Client: How does a minibinder grip a surface that mixes aromatic rings, charged side chains and exposed backbone? My target is the Lidleunavirus tail protein, or possibly one domain of it.

Target: MAVAEDIQQDIVAWILEHKSNPLFLNELDEEQVYSYGVPRNVNGNKLNKIIILIREIAIQPNLYGSNQAQEEVATAQVQFFYPNESDVSPLTDDDGSPVYYDYYRDIEKPILDYLHEKKGWSRTLGGGHDLAPDTEQIYSTYHIHTSINYL

Starting binder: GITRVKLSDNYWAEIIESPRYLVADIYETENGEFDEDGELFAFIILYQKNPDLDDVIAYLRRKVAEQ

Modelled complex:
């Protein structure tokens, strides 16, 4: 099953489609979306890049009627890791006050909505951000699921 | 440390401070009380050492008031 690879390709497509936006965040890079694990030599902190990691959690039969699977429920995990340093400067409003980038509304939510609206992935768990103690990266974890029909 | 701050009747912030940055998760609430299971509304990272927390809270209050 290539569920994580399919999600990876979908997220890469989303990023590539949005790179022409003048407000596109340079820390978001289609080359930093992983479906198998982050290679040893990749360090989001050194690259000043957001790392997106997709893992397949489970694929379970969903039986109807005759005790044969007529669909499967696939569950996957999507994680966003943020560097612990960044050159991203806030924008400035008309009063000269900073306006900070909203990583949920401009990155995480649009990607998750894309997966939901275009690819049928519904969020089951997620949100909130924690600190990874070994890398000092802030990260989020989302669980998403979909039905795969046998026909 | 982690600090919880009421921003308005409909929004709360959970703020994490560290030497490198400040992080704010903004959650929606229906009853004016913090709900750990509430809907995430926004997520801000301030890559700034020793940010002024009062200035950040004022910013967050303006952000949610624009909704």
């Amino acid at each position: 099953m290539a569920v994580a690879e399919d999600i990876q390709q979908d997220i890469v497509a989303w990023i590539l489609e949005h790179k022409s936006n003048p407000l596109f965040l340079n820390e978001l890079d289609e080359e930093q979306v992983y479906s198998y694990g982050v290679p040893r030599n990749v360090n989001g902190n050194k690259l000043n890049k957001i790392i997106i990691l997709i893992r397949e959690i489970a694929i379970q039969p969903n039986l109807y009627g005759s005790n044969q699977a007529q669909e499967e429920v696939a569950t996957a995990q999507v994680q966003f890791f943020y560097p612990n340093e960044s050159d991203v400067s806030p924008l400035t409003d008309d009063d000269g006050s900073p306006v900070y980038y909203d990583y949920y509304r401009d990155i995480e939510k649009p990607i998750l909505d894309y997966l939901h609206e275009k690819k049928g992935w519904s969020r089951t768990l997620g949100g909130g951000h924690d600190l990874a103690p070994d890398t000092e990266q802030i990260y989020s974890t989302y669980h998403i699921h979909t039905s795969i029909n046998y026909l | 440390g982690i600090t919880r701050v009421k921003l308005s009747d409909n929004y709360w912030a959970e703020i994490i401070e560290s030497p490198r940055y400040l992080v704010a998760d903004i959650y929606e609430t229906e009853n004016g009380e913090f709900d750990e299971d509430g809907e995430l509304f926004a997520f801000i990272i301030l890559y700034q050492k020793n940010p002024d927390l009062d200035d950040v809270i004022a910013y967050l209050r303006r952000k949610v008031a624009e909704q």

Consultant: Rings invite packing, while polar groups need partners to replace the water they lose. Every structure and binding verdict here is computed, not measured. Substitutions are the binder's, their contact partners are the target's, and each design is compared with the best so far, the template.

Client: Binder Leu40 rests on target Tyr104. True or false: p.Leu40Phe would cost some binding.

Consultant: True, predicted binding falls. The ring keeps Tyr104 and adds His129, so the contacts don't explain the loss.

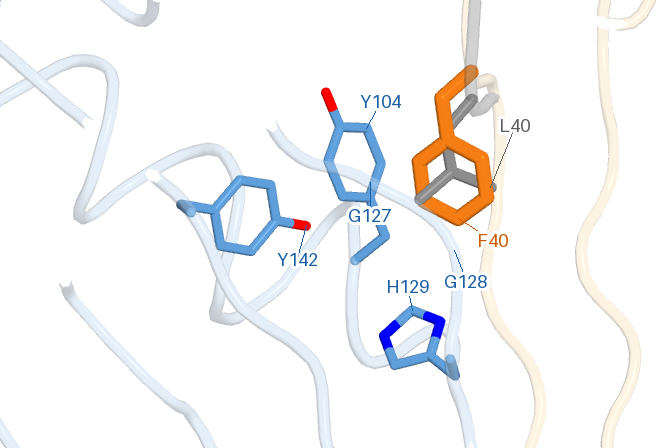
p.Leu40Phe near target Tyr104 and His129, with the old side chain gray, the new orange and target residues blue. Here and below, any dashes link polar atoms that lie close in one sampled model; the text goes by what most predictions agree on, which may be fewer bonds.

Client: Does p.Ala42Phe + p.Phe43His + p.Ile44Thr + p.Ile45Val weaken or strengthen the grip? This binder strand covers target Tyr82, Tyr100, Tyr103 and Tyr104, with Phe43 also bonding through its backbone.

Consultant: Weakens it greatly in the prediction, leaving no reliable pose. Smaller or more polar side chains at 43 to 45 may suit those rings poorly.

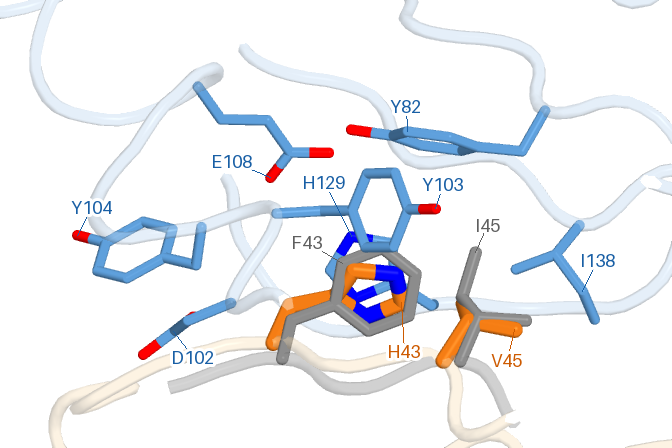
p.Phe43His + p.Ile45Val, overlaid on the template's pose, near target Tyr82 and Tyr103.

Client: Binder Tyr21 contacts Asn84 and Ile138 and hydrogen-bonds to Glu136's backbone. Before I order p.Tyr21Arg, does it hurt?

Consultant: Yes, predicted binding suffers badly. With no dependable pose, the cause is unclear.

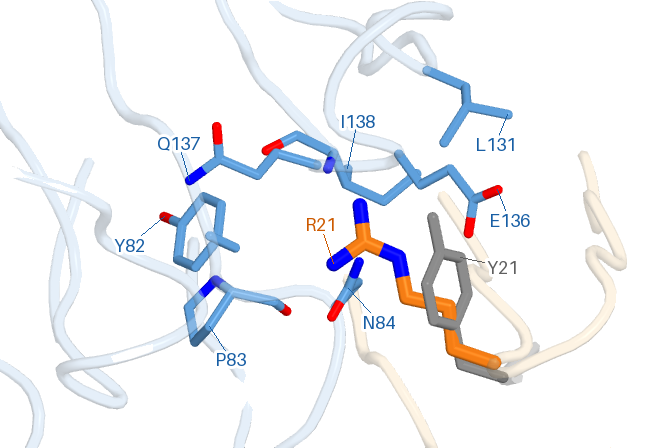
p.Tyr21Arg, overlaid on the template's pose, near target Asn84, Glu136 and Ile138.

Client: Binder Leu46 lies against Tyr100. True or false: p.Leu46Val would cost binding.

Consultant: False, it gains predicted binding and becomes the template. Valine keeps Tyr100, while binder Tyr21 now reaches Leu131 and binder Ile45 reaches Ile138. Valine's preference for strands may help seat this one.

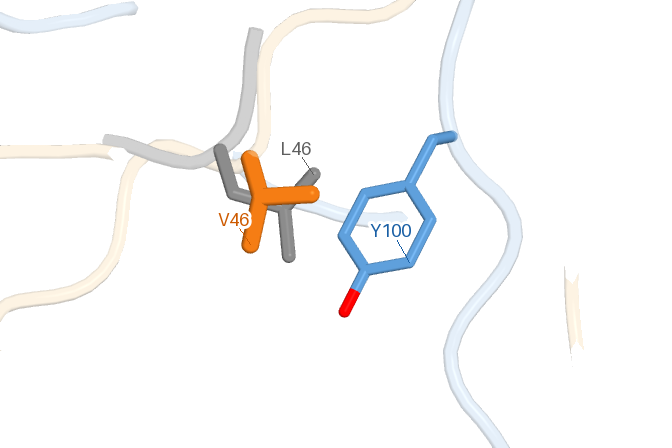
p.Leu46Val beside target Tyr100.

Client: What does p.Arg20Asp + p.Tyr21Arg + p.Phe41Leu + p.Gln48Gly do to the grip? Tyr21 lies against Asn84, Leu131 and Ile138; the other three only graze the target.

Consultant: Weakens it sharply in the model, with no credible placement. Aspartate near acidic target Glu136 could contribute, but nothing isolates it.

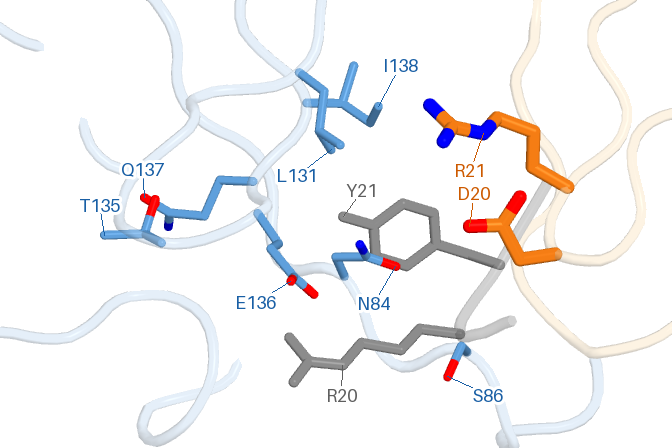
p.Tyr21Arg + p.Arg20Asp near target Asn84 and Glu136.

Client: Binder Asp25 hydrogen-bonds to His129, Phe41 skims Tyr104, Ile44 covers Tyr100, and Lys63 pairs with Asp102. Before ordering, does p.Asp25Tyr + p.Phe41Gln + p.Ile44Leu + p.Lys63Arg hurt?

Consultant: Yes, modelled binding suffers heavily and the pose is uncertain. Tyrosine may be unable to reproduce the short aspartate's bonds.

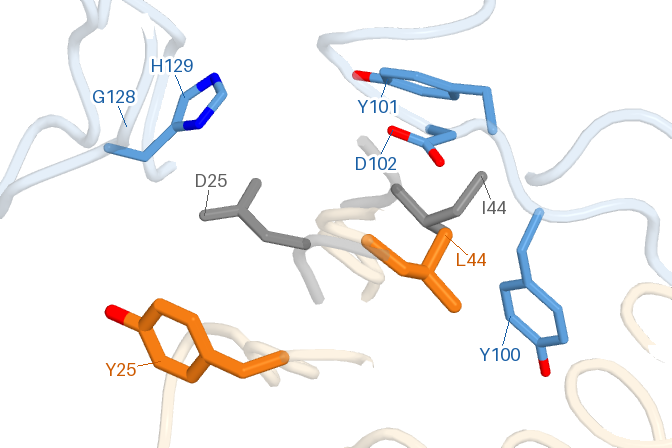
p.Ile44Leu + p.Asp25Tyr near target Tyr100 and His129.

Client: True or false: p.Tyr21Asn + p.Asp25Gln + p.Tyr47Arg + p.Lys63Asn would cost binding. These positions hold target Glu136, His129, the Pro83 to Ser86 loop and Asp102, respectively.

Consultant: True, much predicted binding is lost. Arg47 gains a salt bridge to target Glu27, but Asn21 and Gln25 miss the former bonds to target backbone, and Asn63 lets go. The new charge pair apparently cannot compensate.

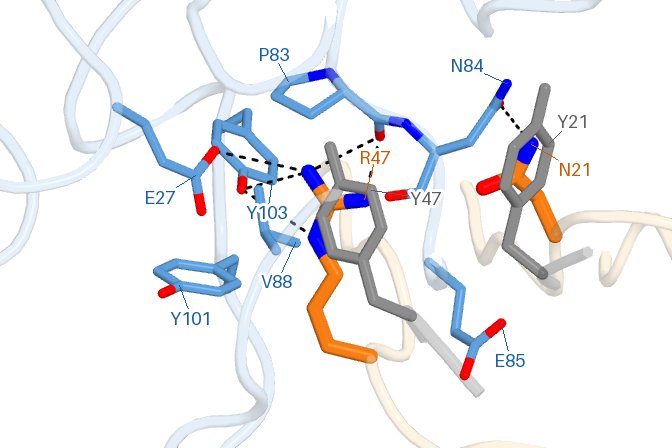
p.Tyr47Arg + p.Tyr21Asn near target Glu27, Pro83 and Asn84.

Client: Does p.Tyr21Arg alone weaken or strengthen the Val46 template, where the tyrosine touches Asn84, Leu131, Glu136 and Ile138?

Consultant: Neither, the predicted grip is essentially unchanged, so the template stands. Arginine retains the Glu136 backbone bond and Ile138 packing. Contacts don't explain why it fares so differently with Leu46, so treat that earlier loss cautiously.

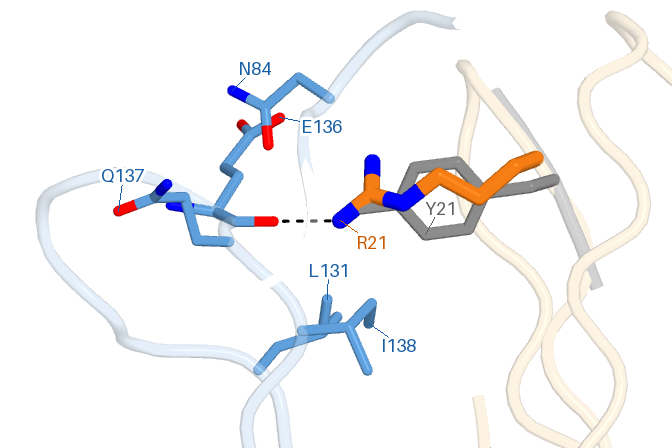
p.Tyr21Arg near target Glu136 and Ile138.

Client: Before p.Ile44Asn + p.Tyr47Leu + p.Gln48Val + p.Tyr59Ser goes on order, does it hurt? Binder Tyr47 and Tyr59 bond to the backbone of Pro83 and Tyr100; Ile44 and, faintly, Gln48 touch Tyr100.

Consultant: Yes, severely by prediction, and no convincing pose emerges. Removing both tyrosines plausibly sacrifices packing and hydrogen bonds together.

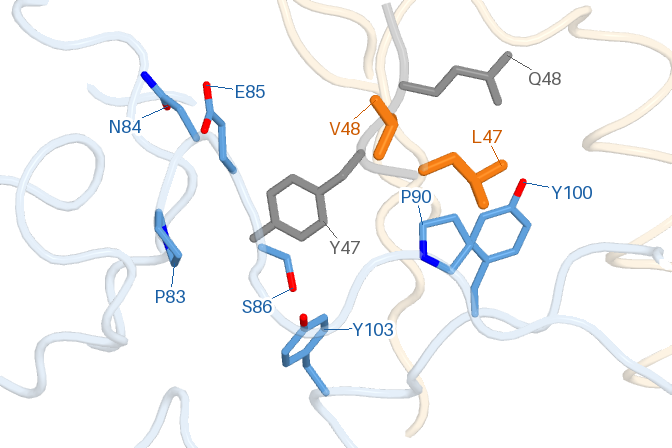
p.Tyr47Leu + p.Gln48Val, overlaid on the template's pose, near target Pro83 and Tyr100.

Client: Binder Ile16 touches Leu131, Asp25 holds His129, Leu40 covers Tyr104, and Phe41 brushes it. True or false: p.Ile16Val + p.Asp25Leu + p.Leu40Thr + p.Phe41Leu would cost binding.

Consultant: True, the computed loss is large, without a trustworthy pose. Leucine's side chain cannot hydrogen-bond, making position 25 one suspect.

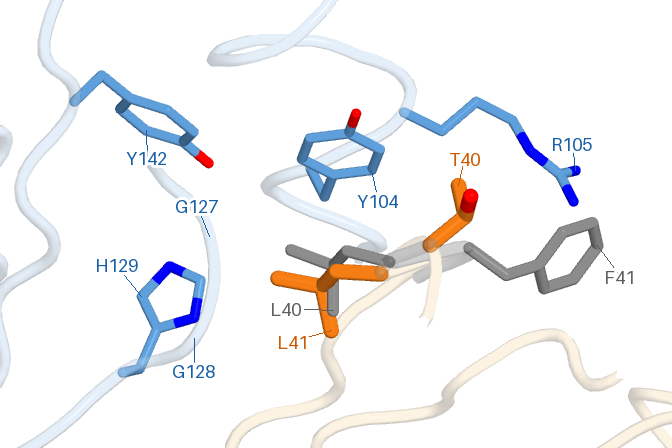
p.Leu40Thr + p.Phe41Leu, overlaid on the template's pose, near target Tyr104 and Gly127.

Client: Is the grip weaker or stronger with p.Phe43Met + p.Ile45Arg + p.Tyr47Trp + p.Tyr59Trp? The first two residues cover Tyr82, Tyr103 and Ile138; the tyrosines bond to target backbone.

Consultant: Far weaker, as modelled. Neither tryptophan keeps its bond, Met43 loses Ile138, and Arg45 leaves Tyr82 and Ile138, though it gains bonds to target backbone. Bulk seems a poor replacement for well-placed hydroxyls.

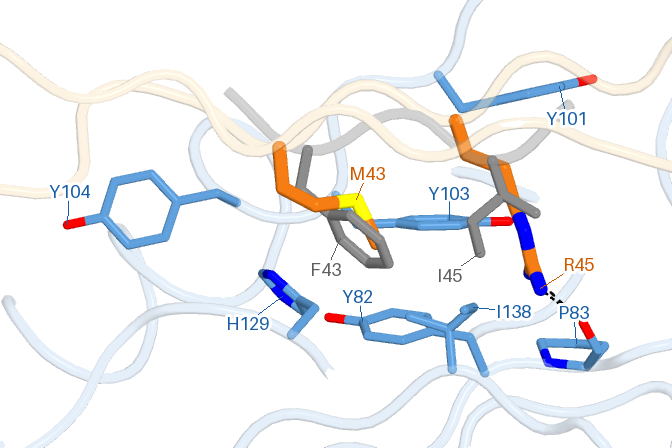
p.Phe43Met + p.Ile45Arg near target Tyr82, Tyr103 and Ile138.

Client: Binder Ile16 and, marginally, Ser18 meet Leu131; Leu40 meets Tyr104, and Val46 Tyr100. Before ordering, does p.Ile16Lys + p.Ser18Val + p.Leu40Phe + p.Val46Leu hurt?

Consultant: Yes, predicted binding drops steeply, although Lys16 pairs with Asp130 and Val18 reaches Leu131 and Ile138. Phe40 and Leu46 each do worse in single comparisons, so they probably contribute.

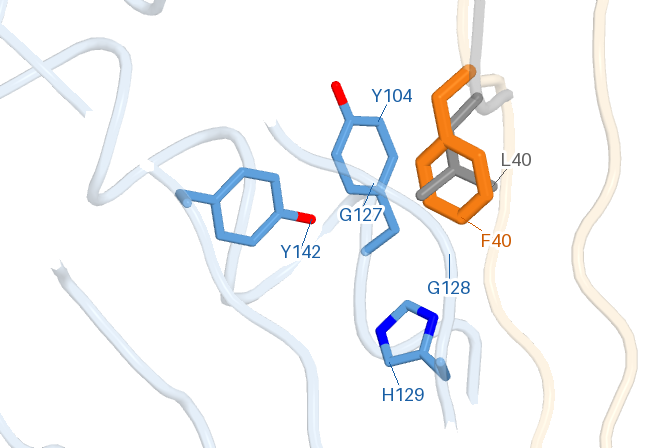
p.Leu40Phe near target Tyr104 and His129.

Client: True or false: p.Glu17Gln + p.Ser18Leu + p.Tyr21Arg + p.Lys63Tyr would cost binding. Glu17 has no lasting partner, Ser18 grazes Leu131, Tyr21 bonds to Glu136, and Lys63 pairs with Asp102 near target Arg105.

Consultant: False, predicted binding improves, and all four carry into the template. Leu18 covers Leu131 and Ile138, Arg21 bonds to Asn84 and Glu136, and Tyr63 bonds to Asp102 and Arg105; Gln17 stays unengaged. Added hydrophobic packing and relief of lysine–arginine repulsion may help, but credit cannot be divided.

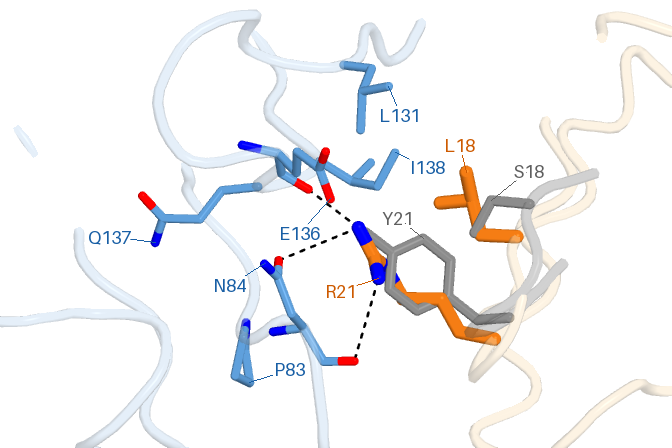
p.Tyr21Arg + p.Ser18Leu near target Asn84, Leu131 and Ile138.

Client: Binder Phe41 just brushes Asp102 and Tyr104. Does p.Phe41Met weaken or strengthen the grip?

Consultant: Neither, by prediction, so the template stays. Methionine is equally peripheral, which probably explains it.

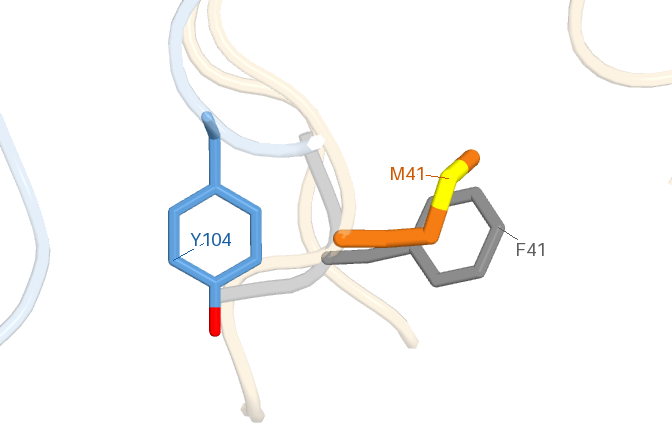
p.Phe41Met beside target Tyr104.

Client: Before I order p.Leu18His + p.Asp25Arg + p.Phe41Lys + p.Phe43Met, does it hurt? Leu18 covers Leu131, Asp25 holds His129, Phe41 is marginal, and Phe43 nestles among target tyrosines.

Consultant: Yes, predicted binding suffers greatly. The binder shifts, His18 leaves Leu131, and Met43 loses the tyrosines and its backbone bonds. Arg25 keeps only the bond to His129's backbone. Several anchors seem to loosen together.

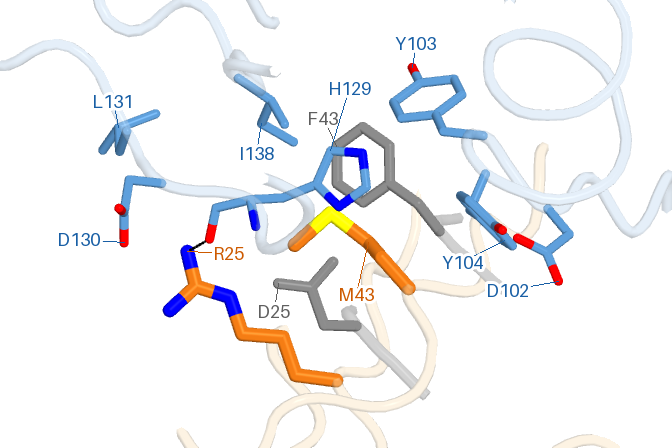
p.Phe43Met + p.Asp25Arg near target Tyr103, Tyr104 and His129.

Client: Binder Arg20 pairs with Glu85, Phe43 sits among those tyrosines, Tyr63 bonds to Asp102 and Arg105, and Gln67 is free. True or false: p.Arg20Glu + p.Phe43Tyr + p.Tyr63Phe + p.Gln67Asp would cost binding.

Consultant: True, the predicted loss is large. Tyr43 preserves its contacts, but Glu20 forfeits the salt bridge, Phe63 its hydrogen bonds, and binder Tyr59 its bond to Tyr100. Those polar losses are the likelier cause.

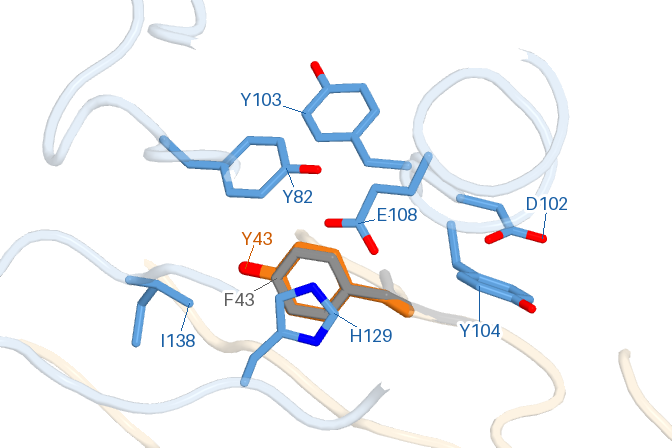
p.Phe43Tyr near target Tyr82, Tyr103 and Tyr104.

Client: Which design comes out best?

Consultant: The one with p.Glu17Gln + p.Ser18Leu + p.Tyr21Arg + p.Leu46Val + p.Lys63Tyr, predicted to bind far better than the start, with a confident interface.

Final binder: GITRVKLSDNYWAEIIQLPRRLVADIYETENGEFDEDGELFAFIIVYQKNPDLDDVIAYLRRYVAEQ

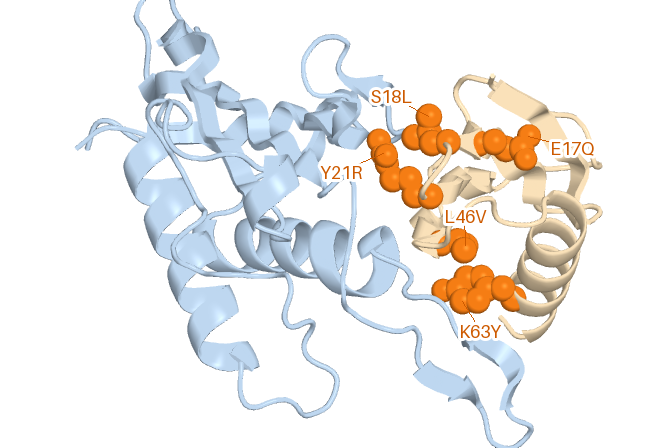
The final complex, target pale blue and binder pale orange, with changed side chains as orange spheres.

Client: So what does this target want?

Consultant: The predictions favor a hydrophobic binder strand of Phe43, Ile44, Ile45 and Val46 across the target's tyrosines, with Phe43 bonded through its backbone to target Asp102 and Tyr103. Binder Leu18 and Val23 cover the target's Leu131 and Ile138 patch, and Leu40 rests on target Tyr104.

Around that core they favor hydrogen-bonding side chains: binder Asp25 for target His129, tyrosines at 47 and 59 for target backbone, and Tyr63 for the target's Asp102 and Arg105 pair. Binder Arg20 complements target Glu85, while position 21 accepts tyrosine or, alongside Val46, arginine.

They disfavor phenylalanine at 40 and prefer valine to leucine at 46. Acids at 20, polar residues at 43 to 45, and replacing Asp25, Tyr47 or Tyr59 also look risky, though that evidence comes only from combined substitutions.